Q: The target is a response regulator from Candidatus Binatus sp.

Target sequence: MAVRVLIADSSGITRDTIRSHLECAGCQVVAETVTVAQTIDLVRTTRPDVVTLDIGLRRAQGVDALSLFRTIRRASPATSIVVIGASQSSDNQRIYRRKGALECIAEPLDSFGLKRMWRRLSDTYPELKRSTEAASERRI

Starting nanobody, numbered sequentially: EVQLVESGGGLVQPGRSLTLSCAASGFTIDNYILGWYRQAPGKQRELVAAIYGSFTFYADSVKGRFTISRDNAKNSIYLQMNSLRPEDTALYYCAADRRGSVDYYWGQGTQVTVSS

Structure prediction before any mutation:
């Protein structure tokens, strides 16, 4: 089965960038959300393997950062969270890593950030490594 | 008042090139995430390329053939399309948004047809 991903980000262009990268790599995007409330609801109902979370969603809606992170983990404890969009100087980035975020990727999301996300996902979900290795061998 | 206006589409033979332009008015593109999308008849709209600052992204189907760029002084976004194929035939749209904002702007589109 494909790795199931929920993308939470207020930017449509950013969500489409993440979707294109992840689907090309063999993931299935099962939901996209633009608000904190949508994210909590759809994490609960779709139970994804991974959430890519724009941490900036919390600012516009007055939600405490750790509260949002904890709520997602409580709603679906098996879900891995990739935090996107926090600045490199943010203490929140270190806090999320210590609290068990799979990866933290700074703004702007670029080719290096996408590669780090892929590396962490493939380490966590071995089925992605097998798919990637098979595709690479065919290209040779 | 806000507008994105695409131009430069047309009918071309396979293997040829086109440059699409998108002029923005009513806002400045400097701090926006900018993109080109396309939609072929009966298909979903798909992201072709995006640019934010100096960062660029390309869909695998166009990587190496298409180049997105911007000119902040002209408030304009461009898509250079080389080595065009029949499967590139679509209505091409430019788009702009910002993270944390409700501003999400679209153009009306410019048609690109690649046919023998």
């Amino acid at each position: 089965m494909a790795v199931r991903v929920l993308i939470a980000d207020s930017s449509g262009i950013t969500r489409d960038t993440i979707r294109s990268h992840l689907e090309c790599a063999g993931c299935q995007v099962v939901a996209e959300t633009v608000t904190v409330a949508q994210t909590i609801d759809l994490v609960r109902t779709t139970r994804p393997d991974v959430v890519t979370l724009d941490i900036g969603l919390r600012r516009a809606q007055g939600v405490d950062a750790l509260s949002l992170f904890r709520t997602i983990r409580r709603a679906s404890p098996a879900t891995s969270i990739v935090v996107i969009g926090a600045s490199q100087s943010s203490d929140n980035q270190r806090i999320y890593r210590r609290k068990g975020a799979l990866e933290c990727i700074a703004e702007p999301l670029d080719s290096f950030g996408l590669k780090r996300m892929w590396r962490r996902l493939s380490d966590t979900y071995p089925e992605l490594k097998r798919s990637t290795e098979a595709a690479s061998e065919r290209r040779i | 008042e806000v507008q994105l206006v695409e131009s430069g589409g047309g009918l071309v033979q396979p293997g040829r090139s086109l440059t699409l332009s998108c002029a923005a008015s009513g806002f400045t593109i400097d701090n926006y995430i900018l993109g080109w999308y396309r939609q072929a008849p009966g298909k979903q709209r798909e992201l072709v390329a995006a640019i934010y600052g100096s960062f660029t992204f390309y869909a695998d189907s166009v990587k190496g053939r298409f180049t997105i760029s911007r000119d902040n002084a002209k408030n304009s976004i461009y898509l250079q399309m080389n080595s065009l194929r029949p499967e590139d035939t679509a209505l091409y749209y430019c788009a702009a948004d910002r993270r944390g904002s409700v501003d999400y702007y679209w153009g009306q589109g410019t048609q690109v047809t690649v046919s023998s």

A: Every structure and outcome here is computed by a predictive model rather than measured.

Q: What does G35Y+F55I+F57I+G100Y do to the binder?

A: On the target, Ile13 is grazed by the binder's Gly35, Asp110 meets its Phe55, Thr17 and Leu114 meet its Phe57, and Ser10 hydrogen-bonds to its Gly100 backbone. The variant is expected to be a much weaker binder. It has no reliable predicted placement, and no single substitution can be blamed.

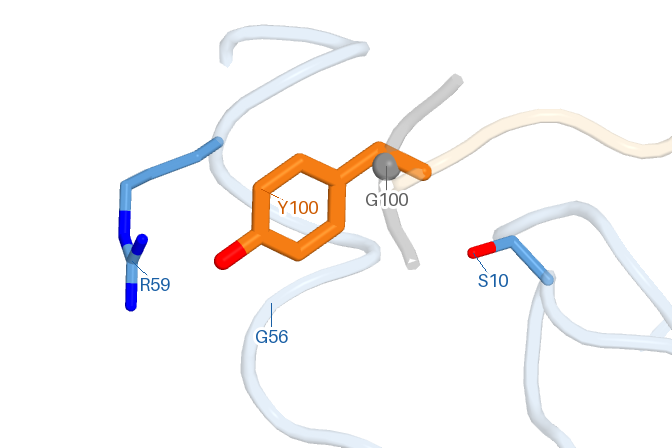
G100Y is overlaid on the earlier pose near target Ser10, Gly56 and Arg59, with the old residue gray, the new orange and the target blue. These views use one predicted model apiece and draw its polar contacts as dashes; the text counts only contacts that most of the models share.

Q: What about I33W?

A: Ile33, in CDR1, rests against target Ile13. Tryptophan is expected to make a weaker binder. It keeps that contact and hydrogen-bonds to target Thr14, but binder Tyr104 loses its packing with target Ile13, so the bulky ring may disturb its neighbours.

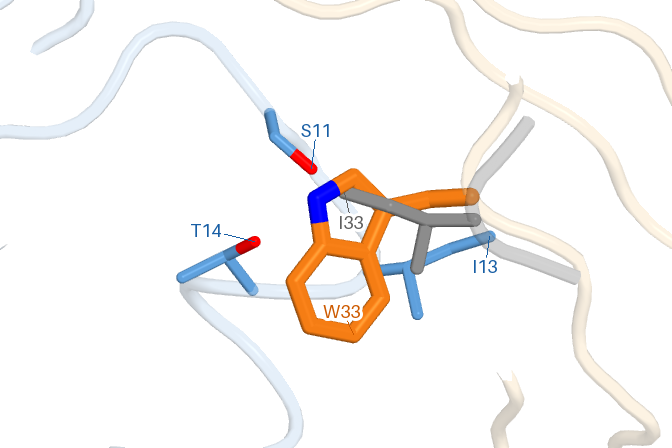
I33W is shown with target Ser11, Ile13 and Thr14.

Q: And A95S?

A: Ala95, in CDR3, only brushes target Ile13. Predicted binding is about the same, so alanine stays. Serine is just as peripheral, and a new hydrogen bond from binder Tyr52 to target Glu107 brings no evident benefit.

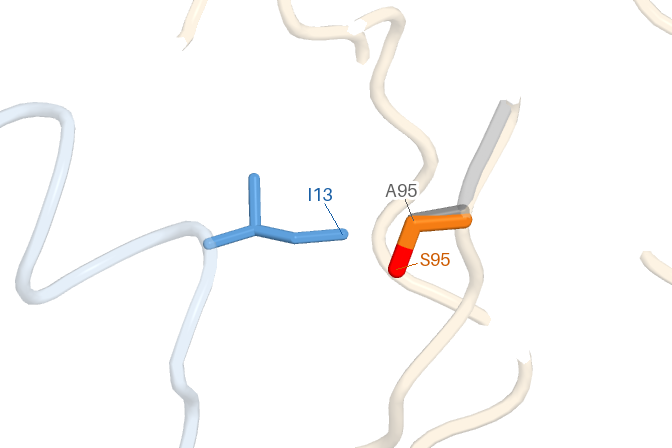
A95S appears beside target Ile13.

Q: How does G53E+F55A+D97G+D103F fare?

A: Binder Gly53 and Asp103 have no steady contacts, while Phe55 meets target Asp110. Asp97, in CDR3, hydrogen-bonds to target Ser11 and the backbone of Gly12 and Ile13. A much weaker binder is expected, with no dependable pose. Aspartate suits the exposed backbone amides at the start of a helix, so its loss is a plausible cause, though not an isolated one.

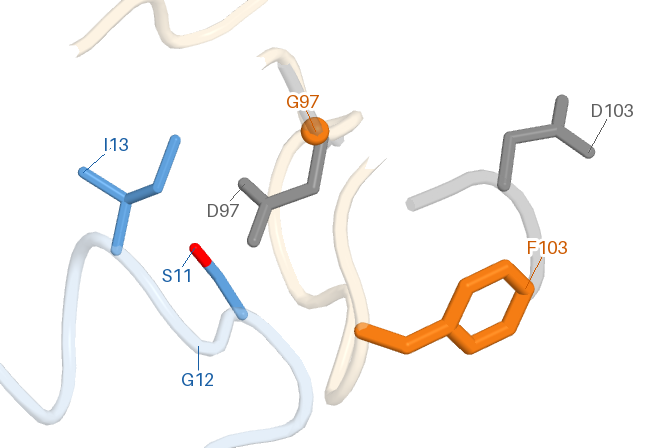
D97G and D103F are overlaid on the earlier pose by target Ser11, Gly12 and Ile13.

Q: What happens with I33A+F55Y+D97Q+R99S?

A: Binder Ile33, Phe55 and Asp97 touch target Ile13, Asp110 and the Ser11 to Ile13 stretch, respectively. Arg99, in CDR3, forms salt bridges with target Asp9, Asp54 and Glu107. This variant is expected to bind far more weakly. Its placement is uncertain, possibly because both charged anchors are gone.

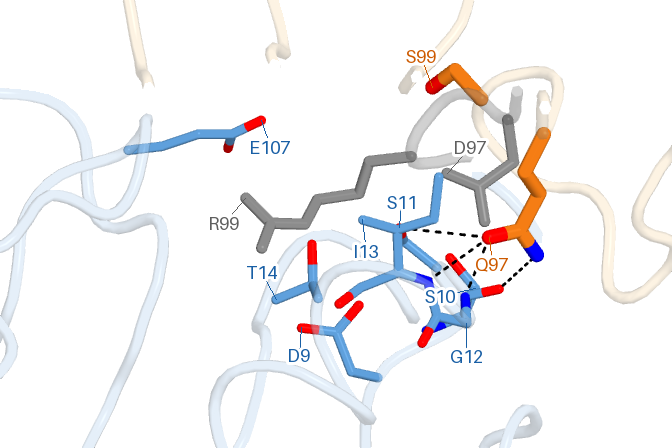
D97Q and R99S are shown with target Asp9, Ser11, Ile13 and Glu107.

Q: And I33F+G35V+Y52W+R99N?

A: Binder Ile33 packs against target Ile13, which Gly35 grazes. Binder Tyr52 lies on target Pro108, and Arg99 pairs with the target's acidic cluster. The prediction is a much weaker binder with no settled pose. Crowding, lost charge or both could be responsible.

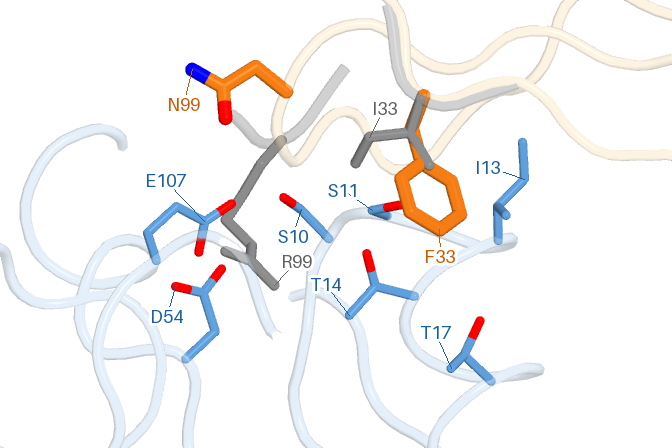
R99N and I33F are overlaid on the earlier pose near target Ile13, Asp54 and Glu107.

Q: What about just D97Q+R99S?

A: Binder Asp97 holds target Ser11 to Ile13, and Arg99 bridges the target's acids. Changing only these is expected to give a much weaker binder, again without a trustworthy pose. The pair appears central, although their separate shares remain unknown.

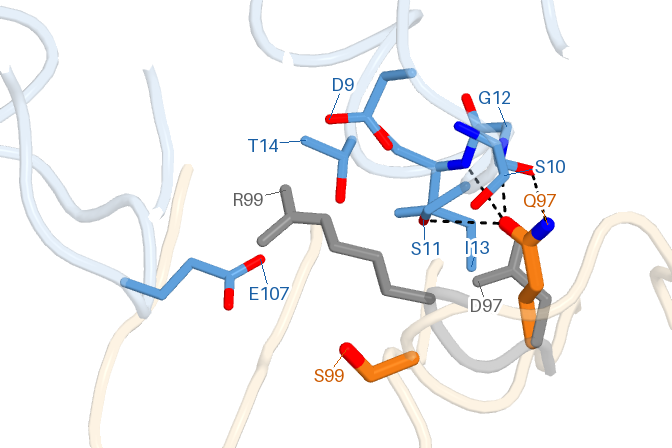
D97Q+R99S appears with target Asp9 through Thr14 and Glu107.

Q: What does R99K do?

A: Binder Arg99 packs against target Asp54 and Glu107 and forms salt bridges with both and with Asp9. With lysine, the design is expected to be a stronger binder, and it becomes the best design so far. Lys99 keeps those bridges and lies against target Ser11, although binder Tyr104 loses its packing with target Ile13. The compact ammonium group may fit among the carboxylates better than arginine's broad tip.

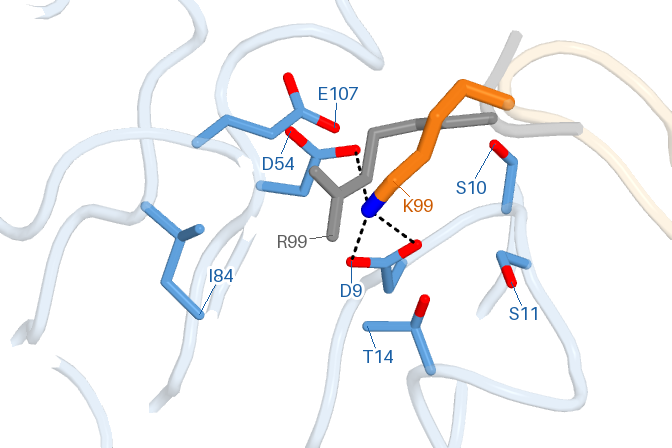
R99K is shown among target Asp9, Ser11, Asp54 and Glu107.

Q: And K99N on that design?

A: Binder Lys99 bridges the target's acidic cluster. Asparagine is expected to make a weaker binder, so lysine stays. Asn99 only skims target Ser10, Ser11 and Glu107, presumably lacking both the reach and the charge this site favors.

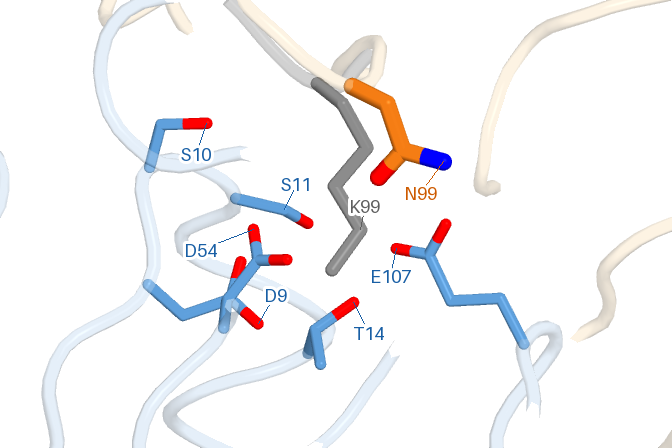
K99N appears with target Asp9, Ser10, Ser11, Asp54 and Glu107.

Q: How about Y52L+K99F+G100L+Y104T?

A: In order, the old residues contact target Pro108, the acidic cluster, Ser10 and Gly12. A far weaker binder is expected. No reliable pose emerges, but a phenyl ring cannot replace salt bridges, which may be part of the reason.

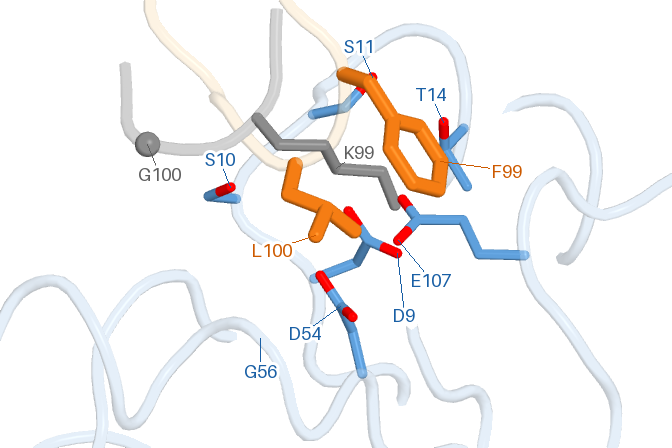
K99F and G100L are overlaid on the earlier pose near target Asp9, Ser10, Asp54 and Glu107.

Q: What comes of A50Y+F55L?

A: Both are in CDR2, where Ala50 lightly touches target Ile13 and Thr17, and Phe55 lies against target Leu109 and Asp110. The variant is expected to be a much weaker binder. Tyr50 hydrogen-bonds to the backbone of target Leu109 and, along with binder Tyr37, packs against target Ile13. Leu55 meets target Pro108 instead. These contacts do not explain the drop, though the large tyrosine may shift the fit.

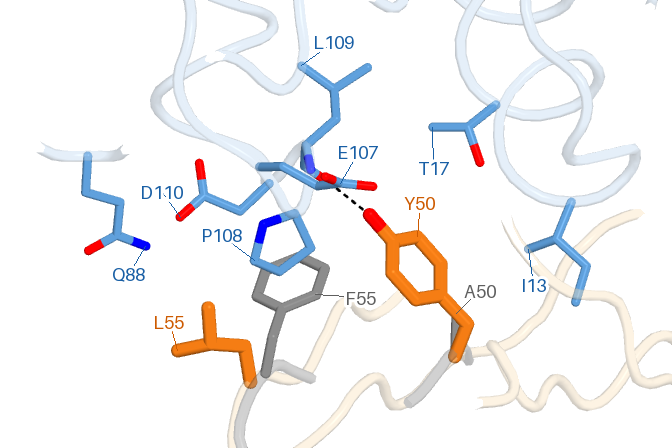
A50Y+F55L is shown near target Ile13, Pro108 and Leu109, with the old binder overlaid on the new pose.

Q: And D97I+R98K?

A: Binder Asp97 hydrogen-bonds to target Ser11, Gly12 and Ile13, whereas Arg98 hardly reaches target Ser10. Much weaker binding is expected, with no credible placement. Isoleucine's side chain cannot accept hydrogen bonds, making it the likelier cause, but the substitutions are not separated.

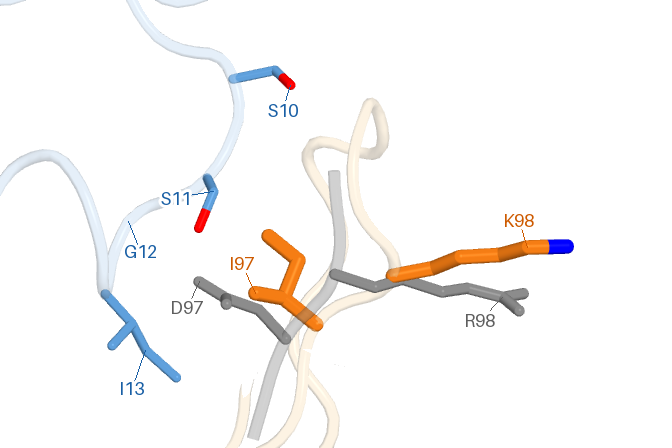
D97I+R98K appears beside target Ser10 through Ile13.

Q: What about I33Y+K99H?

A: Binder Ile33 sits on target Ile13, and Lys99 pairs with the target's acids. This is expected to be a weaker binder. Tyr33 keeps its contact with target Ile13, joined by binder Tyr37, and hydrogen-bonds to the backbone of target Leu109. His99 hydrogen-bonds to target Asp54 but forms no salt bridges. Histidine is mostly neutral, so lost charge may outweigh the additions.

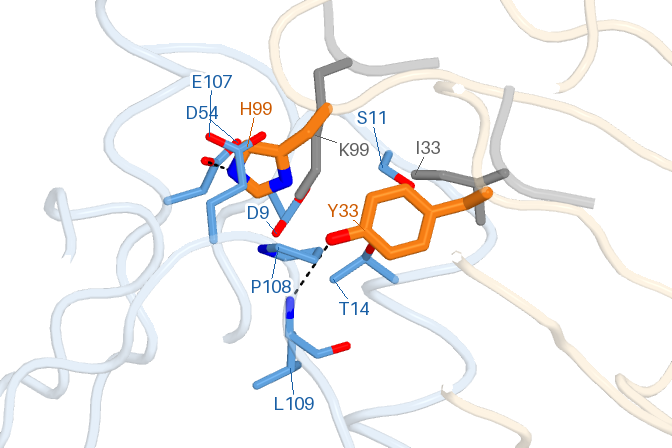
I33Y+K99H is shown with target Asp9, Asp54, Glu107 and Leu109.

Q: How does S101Q+Y104R fare?

A: In CDR3, Ser101 grazes target Ser10, and Tyr104 rests on target Gly12. A stronger binder is expected, and both substitutions join the best design so far. Gln101 only brushes target Ser10 and Ser11. Arg104 packs against target Gly12 and Ile13 and forms a salt bridge with target Asp16, which may outweigh repulsion from nearby target Arg15. Binder Tyr37 and Val102 also gain contacts with target Ile13 and Val34, respectively. Neither substitution can be credited alone.

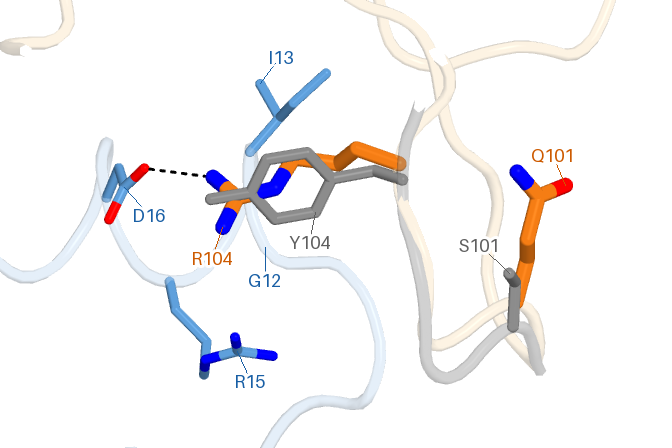
S101Q+Y104R appears with target Gly12, Ile13, Arg15 and Asp16.

Q: What does Y52D do?

A: Binder Tyr52 leans on target Pro108. Expected binding is essentially unchanged, so the substitution is not kept. Asp52 scarcely reaches the proline, and binder Tyr37 loses its packing with target Ile13. The ring at 52 seems dispensable.

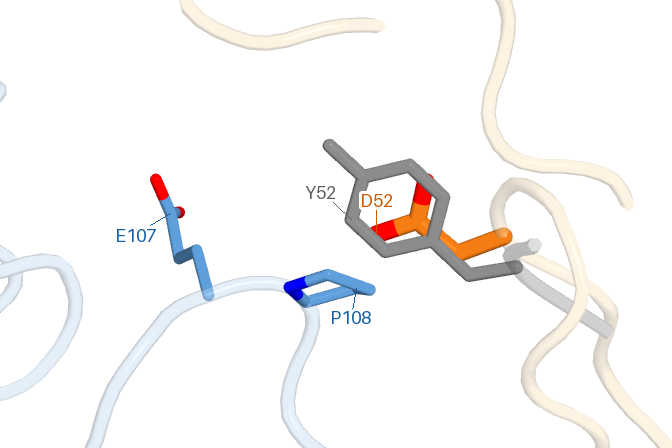
Y52D is shown beside target Glu107 and Pro108.

Q: And D30S+Y52D+S54G+F55G?

A: Binder Asp30 and Ser54 have no steady contacts, and Tyr52 meets target Pro108. Binder Phe55 now covers target Thr17, Leu109, Asp110, Ser111 and Leu114. The variant is expected to be a stronger binder and becomes the best design so far. Ser30 makes no steady contact, Asp52 packs against target Pro108, and the glycines merely skim that loop. Binder Phe57 gains packing with target Leu114, while Tyr37 loses it with target Ile13. A trimmer, more flexible CDR2 may settle better, but the contacts do not clearly explain the gain.

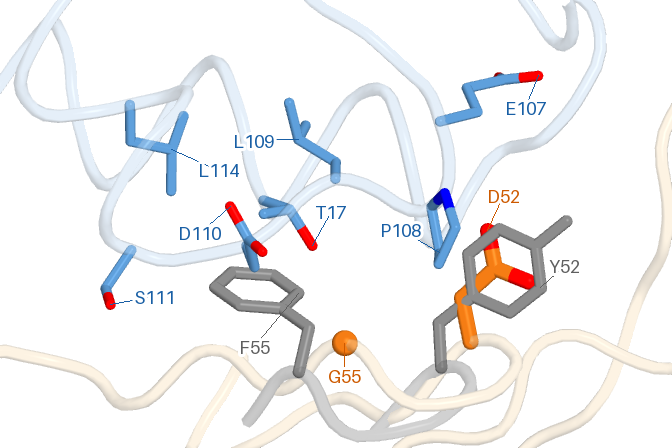
F55G and Y52D appear with target Thr17, Pro108, Leu109, Asp110 and Leu114.

Q: Which design is best overall?

A: It carries D30S+Y52D+S54G+F55G+R99K+S101Q+Y104R. It is expected to be a much stronger binder than the start, and its interface is predicted with confidence.

Final sequence: EVQLVESGGGLVQPGRSLTLSCAASGFTISNYILGWYRQAPGKQRELVAAIDGGGTFYADSVKGRFTISRDNAKNSIYLQMNSLRPEDTALYYCAADRKGQVDRYWGQGTQVTVSS

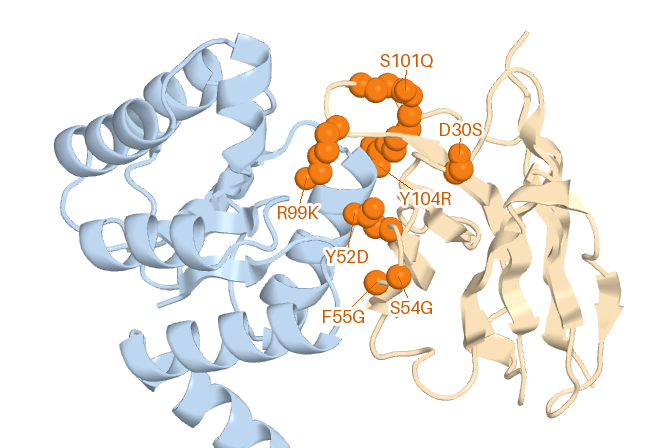
The final complex shows the target in pale blue and the binder in pale orange, with changed side chains as orange spheres.

Q: What does this target want from a binder?

A: The predictions favor a CDR3 with well-placed charges. Position 99 needs a positive side chain for target Asp9, Asp54 and Glu107, preferably lysine. Binder Asp97 supplies hydrogen bonds to target Ser11 through Ile13, and the Gly100 backbone holds target Ser10. Binder Arg104, favored together with Gln101, reaches target Asp16.

Around these, binder Ile33 covers target Ile13, framework Tyr37 and Leu47 meet target Asp16, and binder Phe57 lies against target Thr17, Ser20 and Leu114. Small residues at binder positions 52, 54 and 55 are favored as part of a combined change.

The predictions argue against neutral residues at binder position 99 and tryptophan at 33. Replacing Asp97 or enlarging positions 35, 50 or 100 also looks risky, though those changes appear only in combinations. Extra hydrogen bonds alone do not ensure stronger predicted binding.